Nanobody variants against a Chitinophaga relaxase domain protein

The target is the Relaxase/Mobilisation nuclease domain-containing protein from Chitinophaga.

Target sequence: MISKVITGSGFYGTCRYICGNEQRSTVIAAEGVRDYSYKLMAHDFEAQRQIRPNKREAVFHGILSFYPGEMVNDEMLARIAKEYLQNLGITDTQFSVTRHDDKKHLHLHVIANLVNNNGRGIQTSYLGLKGKKTAQLLTKKYSLIPAVKKSLAQTNLSALNAEVATRYEIFTAVSGILPHASNLDSLIQALLKLGIDTKLKYKNASEELQGISFKKGVYCFKGSSVDRSFSLAGLQKNFIEKQQQAGRHITVPDVQEQRPKSCT

Starting nanobody, numbered sequentially along the chain: EVQLVESGGGLVQPGGSLTLSCAASGFTFTDYSMAWYRQAPGKKRELVAGINPNGGANYMDSVKGRFTISRDNAKNSVYLQMNSLRAEDTAVYYCAARDVQIAHSDIYWGQGTLVTVSS

The predicted pose of the binder on its target:
């Protein structure tokens, strides 16, 4: 089992991303939040966060990735996630645990409120390191398949965990910028400041855009694979609607600038 | 060809015991996690117990302490010892296997064996 820790500021987007697709996600545990609607879950998280409105990064997000082929009971997964939070010092607060079954591996998304049940901020120092150490301890305690099996297997699990985390980080970044972006160029520039490269695919011998992808580090995703609304068509529709509402001026991306290469 | 053949199902009274067996062939058994699933009529298939190549076992809460999963790597076999059986344990039980040496491995299924717990 491998851990990645991400902190953030928005419960609604986080809960929609993690819990909004019932075909691939199952909420297996929840405390202090409703677990049958991602909208109601996010509302419950946000209500507690508002006790300390100056806490900007109140979203804890832990990604627990299990060795490929591991078949683990939901009751054990829920216990592992609860012990994970306890060992990180994330206690007396709201949380949810969601199982994702994709074709690649089993992983958990652990969402917790960094504003506790008493309205106090939870310390976030060294959560990444504590998460890593805790994942190693729980792997041994629960007799899970060790990620330290030599060579490719350990590398593969670490890469799978990092891919899940990176896709979510891109989702969060685009979701946070998009409401304030008036055109594609402004979105691209804002994403670049967050270390996210945008790659545009053009039709052959044409200045017409065909596709969009987002890259962070070594990971590259088609916009539609991050979120349906982040396809090129979805983004362009969003910008056209904003321009029509804001003053009837449509801004089209300048296709005469240097083009990034598309992802493979 | 991967094959999983279950046996040991049958009719048993409440409080009784059964041992399910699964004979595996067509793959390197020690590269696979093994499991027992069950499916009652009109319900989704559920993971009852799993066992890793290192012998690490896990159980659903309703069977913990009553059921024991084990594996015999010399016989390429996995077993489910079911004790203190209840009417709610009535289901078709499926042997399952998944390669832990290959990313993106599919689950292989047996044909299933019926367990009926009835007074």
């Amino acid at each position: 089992m491998i851990s990645k820790v991400i902190t953030g500021s928005g419960f609604y987007g986080t809960c929609r991303y993690i819990c909004g697709n019932e075909q691939r996600s199952t909420v297996i545990a929840a405390e202090g939040v409703r677990d049958y609607s991602y909208k109601l879950m996010a509302h419950d998280f946000e209500a507690q966060r508002q006790i300390r409105p100056n806490k900007r990064e109140a979203v804890f997000h832990g990604i627990l990735s299990f060795y490929p082929g591991e078949m683990v009971n939901d009751e054990m997964l829920a216990r592992i996630a609860k012990e994970y939070l306890q060992n990180l010092g994330i206690t007396d607060t709201q949380f949810s645990v969601t199982r994702h079954d994709d074709k690649k591996h089993l992983h958990l998304h652990v969402i917790a409120n960094l504003v506790n049940n008493n309205g106090r901020g939870i310390q976030t120092s060294y959560l990444g390191l504590k998460g890593k150490k805790t994942a190693q301890l729980l792997t041994k305690k629960y007799s899970l398949i060790p990620a330290v099996k030599k060579s490719l297997a350990q590398t593969n699990l670490s890469a799978l965990n990092a891919e899940v985390a990176t896709r979510y980080e891109i989702f969060t970044a685009v979701s946070g910028i998009l409401p304030h972006a008036s055109n594609l160029d402004s979105l691209i520039q804002a994403l670049l400041k967050l270390g996210i490269d945008t790659k545009l695919k053009y039709k052959n011998a044409s200045e017409e855009l065909q596709g969009i992808s987002f890259k962070k580090g070594v990971y590259c995703f088609k916009g539609s694979s991050v979120d349906r609304s982040f396809s090129l068509a979805g983004l362009q529709k969003n910008f056209i609607e904003k321009q029509q509402q804001a003053g009837r001026h449509i801004t089209v991306p300048d296709v005469q600038e240097q083009r990034p290469k598309s992802c493979t | 060809e991967v094959q999983l053949v279950e046996s040991g199902g049958g009719l048993v009274q409440p409080g009784g015991s059964l041992t399910l067996s699964c004979a595996a062939s067509g793959f390197t058994f020690t590269d696979y996690s093994m499991a027992w699933y069950r499916q009652a009529p009109g319900k989704k298939r559920e993971l009852v117990a799993g066992i890793n190549p290192n012998g690490g076992a896990n159980y659903m809460d309703s069977v913990k302490g009553r059921f024991t999963i084990s594996r015999d790597n010399a016989k390429n076999s996995v077993y489910l010892q079911m004790n203190s059986l209840r009417a709610e344990d009535t289901a078709v039980y499926y042997c399952a296997a998944r390669d832990v040496q290959i990313a993106h491995s599919d689950i292989y299924w047996g044909q299933g064996t019926l367990v009926t717990v009835s007074s």

All structures and binding effects are computed rather than measured, and they may be mistaken.

Candidate 1. Met34→Trp/Asn52→Ile/His104→Glu is predicted to impair binding severely relative to the starting design, which remains the incumbent. The variant has no reliable pose. Originally, binder Asn52 in CDR2 hydrogen-bonds to target Glu70 and the Ser143 backbone, which an isoleucine side chain cannot do. The other mutations, near target Met71 and Lys104, may also contribute.

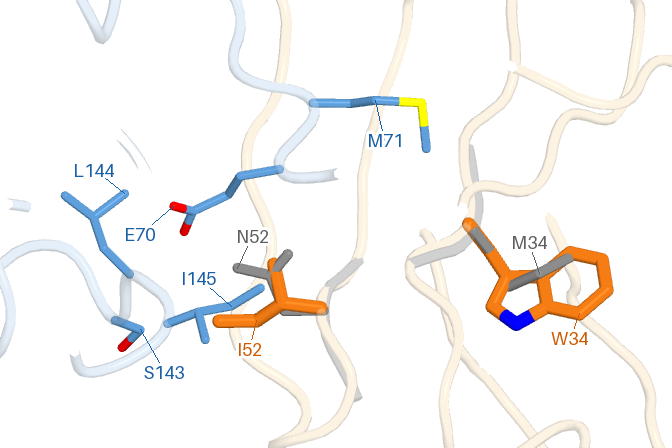
Asn52→Ile and Met34→Trp overlaid on the earlier pose, with old side chains gray, new ones orange, and target residues including Glu70, Met71 and Ser143 blue. These views use one predicted model apiece and draw its polar contacts as dashes; the description keeps to bonds found in a majority of the models.

Candidate 2. Asn52→Lys/Tyr59→Asn/His104→Glu is strongly disfavored by the calculation, which cannot place it confidently. Lysine could in principle pair with target Glu70, but may be too long to reproduce the hydrogen bonds of binder Asn52. His104→Glu, shared with the previous candidate, is another possible cause.

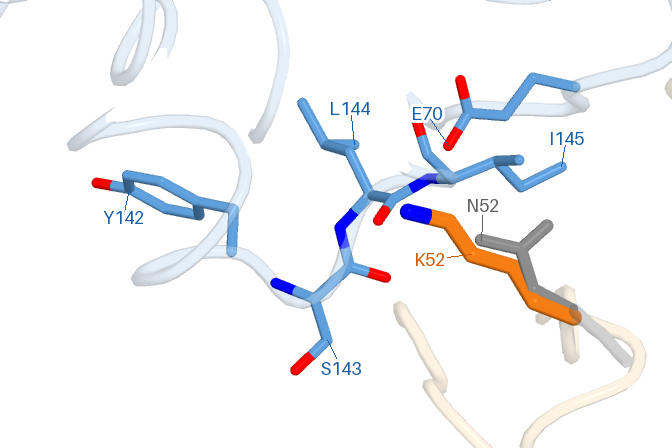
Asn52→Lys overlaid on the earlier pose, near target Glu70, Ser143 and Ile145.

Candidate 3. Asn58→Asp/Ile102→Leu is expected to be a much weaker binder, and its pose is uncertain. Binder Asn58 hydrogen-bonds to the backbone of target Met71 and Asn73 and rests against Val72 and Met76. Aspartate would remove the amide donor and put a charge beside these hydrophobic residues. That plausibly matters more than replacing binder Ile102, which only grazes target Pro68.

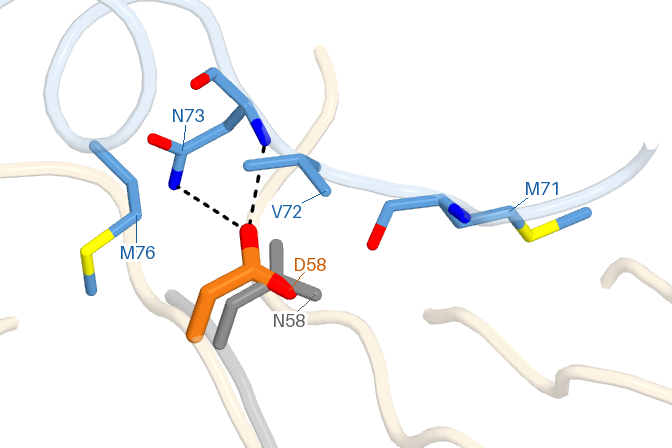
Asn58→Asp with target Met71, Val72, Asn73 and Met76.

Candidate 4. Pro53→Glu/Tyr59→Trp is predicted to diminish binding. The original residues only brush target Ile145 and Asn73, respectively, and no dependable new pose emerges, so contacts explain little. Losing proline may loosen CDR2.

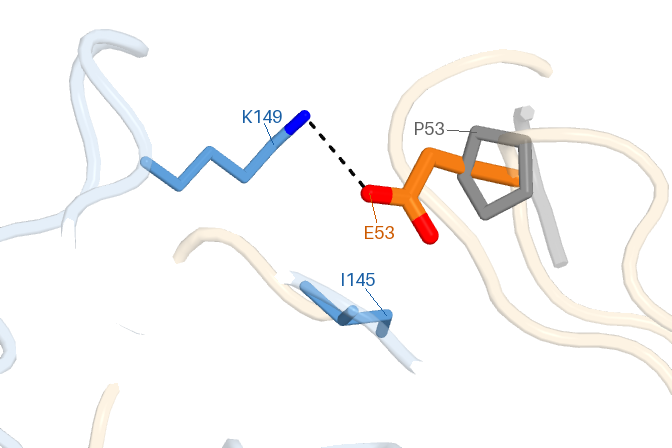
Pro53→Glu beside target Ile145 and Lys149.

Candidate 5. Ser33→Met/Asn54→Arg is predicted to be highly damaging and yields no credible complex. Binder Ser33, in CDR1, lies just off target Gly69, Met71 and Ile145, while binder Asn54 skims target residues 143–146. Both replacements are longer and might crowd the interface.

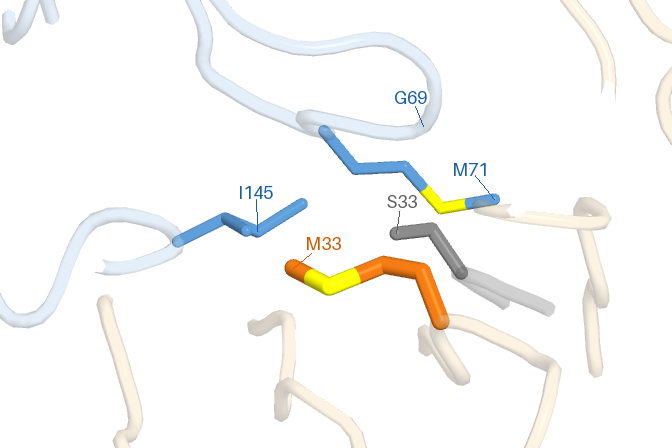
Ser33→Met with target Gly69, Met71 and Ile145.

Candidate 6. With Asn52→Glu/Gln101→Gly, predicted binding diminishes sharply and the pose is unresolved. Glutamate would face target Glu70 with a like charge where asparagine offers a hydrogen bond. Binder Gln101 hardly reaches target Lys149, although glycine could make CDR3 more flexible.

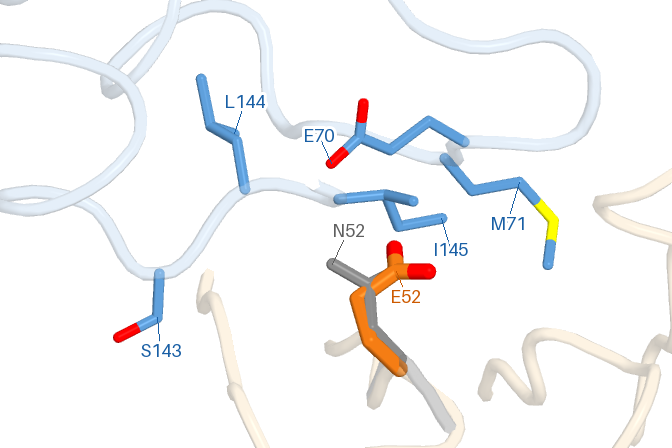
Asn52→Glu overlaid on the earlier pose, near target Glu70, Ser143 and Ile145.

Candidate 7. Asn54→Trp/Gln101→Leu is predicted to improve binding and replaces the starting design as incumbent. Where asparagine makes only glancing contact, tryptophan lies against target Ile145, Pro146 and Val148. Binder Leu101 has no steady partner, so covering this hydrophobic loop is the likelier benefit. Binder Ser33 gains a hydrogen bond to the target Gly69 backbone, while binder Asn52 and Asn58 lose theirs to target Glu70 and Asn73, respectively.

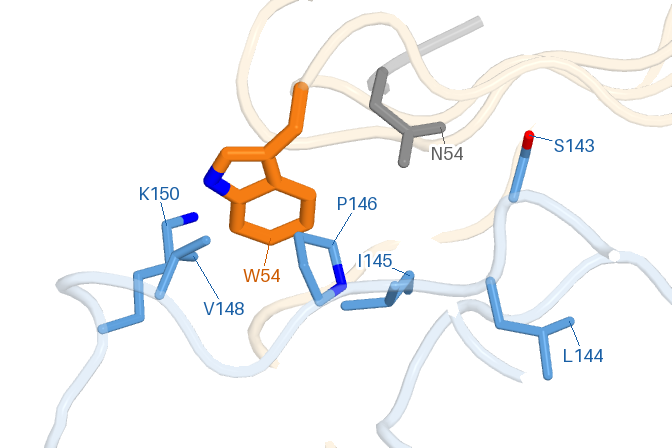
Asn54→Trp with target Ile145, Pro146 and Val148.

Candidate 8. Trp54→Ile/Leu101→Ile is favored by the calculation and is carried forward. Binder Ile54 trades the tryptophan's contacts for packing against target Lys149, and binder Ile101 finds a hydrophobic partner in target Leu152. The hydrogen bonds to target Glu70 and Asn73 return, and binder Pro53 settles against target Ile145. Together these gains may outweigh the loss of the aromatic ring.

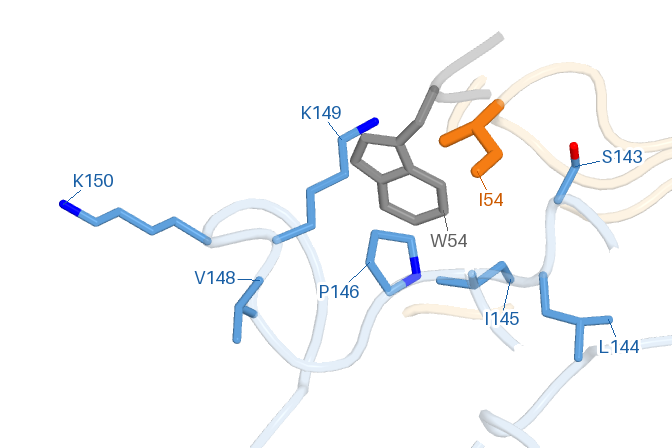
Trp54→Ile with target Ile145, Pro146, Val148 and Lys149.

Candidate 9. Ile54→Gly/His104→Asp is predicted to impair binding greatly, leaving no trustworthy pose. Glycine removes the side chain that meets target Lys149. Aspartate might seem suited to target Lys104, against which the binder's histidine rests, but any attraction appears insufficient to rescue this pair.

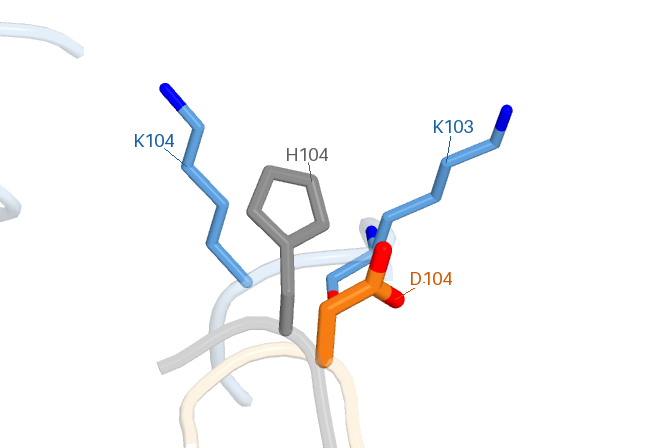
His104→Asp beside target Lys103 and Lys104.

Candidate 10. Ile54→Trp/Asp99→Ser is predicted to boost binding and becomes the incumbent. Tryptophan again covers target Ile145 and Pro146, and the hydrogen bonds to target Glu70 and Asn73 again disappear. In CDR3, Ser99 forms a backbone-to-backbone hydrogen bond with target Gly69, which aspartate scarcely contacts. The small, neutral side chain may let the loop approach more closely, though neither mutation is tested alone. Binder Ser33 and Tyr37 also gain contact with target Met71.

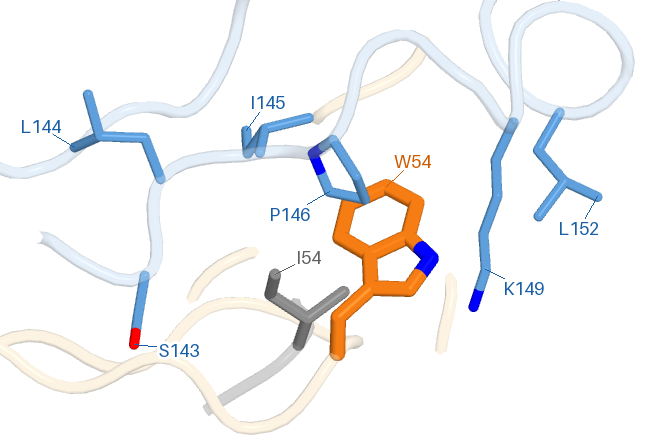
Ile54→Trp with target Ile145, Pro146 and Lys149.

Candidate 11. Trp54→Leu/Ile101→Leu is expected to be a weaker binder, so the incumbent stands. Binder Leu54 keeps contact with target Pro146 but loses Ile145, suggesting that it covers less of the loop. Binder residue 101 stays peripheral, and binder His104 loses a hydrogen bond to the target Lys104 backbone.

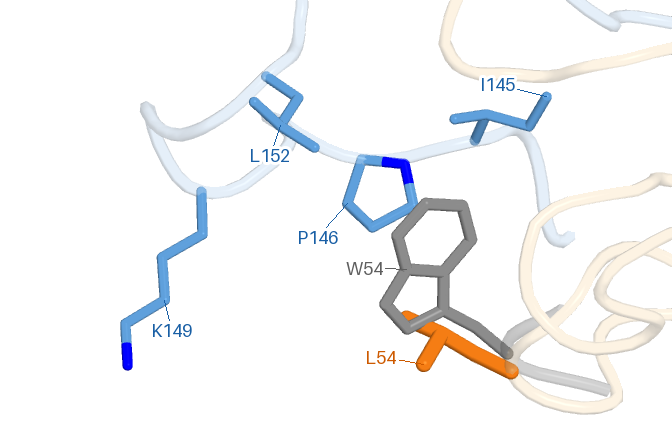
Trp54→Leu near target Ile145 and Pro146.

Candidate 12. Tyr59→Phe/Ile101→Ser/His104→Tyr is predicted to be advantageous, and all three mutations are kept. Binder residue 59 goes from marginal contact with target Asn73 to a backbone hydrogen bond. Binder Ser101 only brushes target Ala153, and a polar residue may suit this peripheral site. Binder Tyr104 rests on target Lys104 but gives up the histidine's wider packing and its hydrogen bonds to the backbone of target residues 103–105. The contacts therefore do not fully explain the gain.

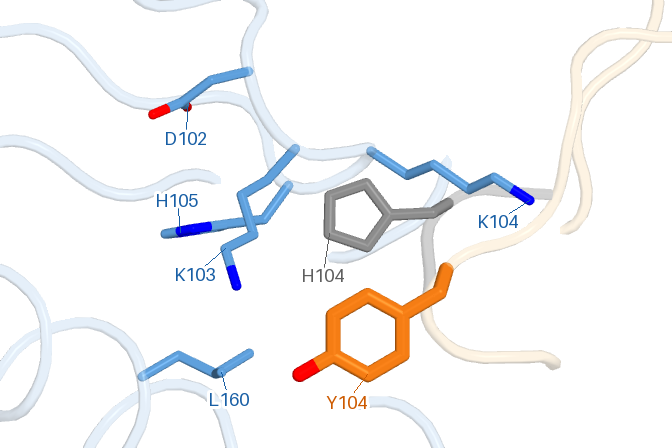
His104→Tyr with target Lys103, Lys104 and His105.

Candidate 13. Trp54→Asn/Val100→Ala is heavily disfavored by the calculation. Binder Asn54 retains only a trace of contact with target Pro146, whereas tryptophan also spans Ile145 and Val148. Binder Ala100 loses the valine's close fit against target Gly69, and packing on target Met71 and Val72 thins. Reduced nonpolar contact is a likely cause.

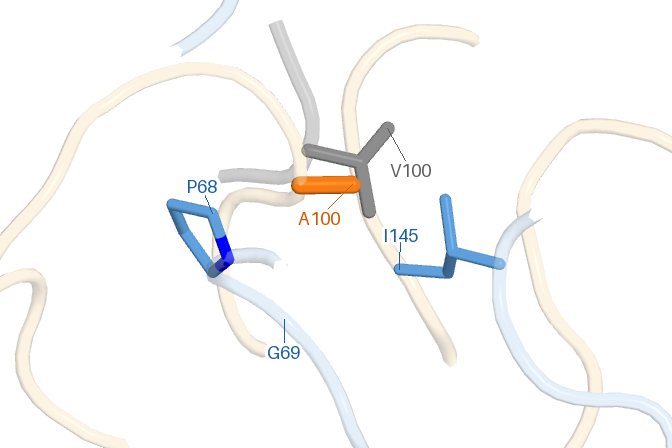
Val100→Ala with target Pro68, Gly69 and Ile145.

Candidate 14. Asn52→Gly/Trp54→Asp is expected to be a far weaker binder and cannot be positioned reliably. Glycine removes the side chain that bonds to the target Ser143 backbone, while aspartate would bring a charge to the hydrophobic patch around target Ile145. Either could account for the loss.

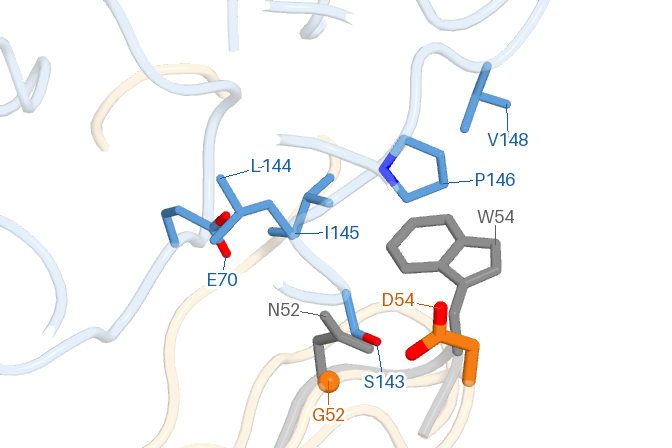
Asn52→Gly and Trp54→Asp overlaid on the earlier pose, near target Ser143, Ile145, Pro146 and Val148.

The best design overall is candidate 12, which is predicted to bind far better than the starting nanobody. It differs from the start by Asn54→Trp/Tyr59→Phe/Asp99→Ser/Gln101→Ser/His104→Tyr.

Final sequence: EVQLVESGGGLVQPGGSLTLSCAASGFTFTDYSMAWYRQAPGKKRELVAGINPWGGANFMDSVKGRFTISRDNAKNSVYLQMNSLRAEDTAVYYCAARSVSIAYSDIYWGQGTLVTVSS

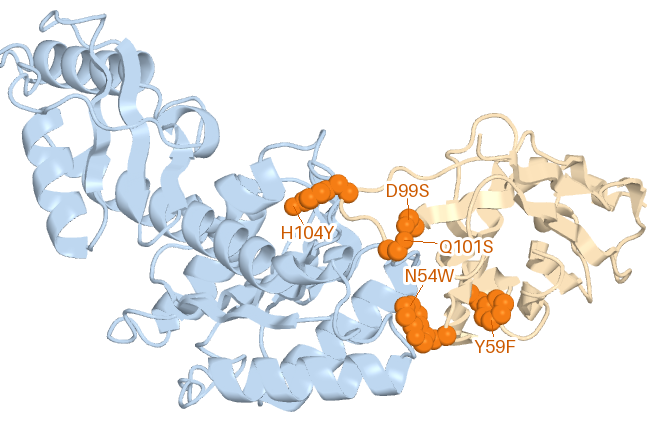
The final complex, with the target pale blue, the binder pale orange and side chains that differ from the start as orange spheres.

The predictions favor a binder that covers two target loops with nonpolar surface and hydrogen-bonds to their backbones. On the first, binder Ser33, Ala35, Tyr37, Arg98 and Ile107 surround target Met71, and binder Val100 meets target Gly69. Binder Ser33, Asn58, Phe59 and Ser99 supply the hydrogen bonds, the last two through their own backbone. The second loop, target residues 143–148, appears to suit a neutral amide at binder position 52 and a hydrophobic side chain at 54, where tryptophan gives the broadest coverage and isoleucine also features in a favored design. Elsewhere on the binder, position 104 accommodates histidine or tyrosine against target Lys104, and position 101 accepts varied residues.

The calculations disfavor designs that replace binder Asn52 or Asn58, put a small or charged residue at 54, enlarge Ser33, shrink Val100, or introduce an acidic residue at 53 or 104. Each of these mutations comes with others, so the individual preferences remain inferences.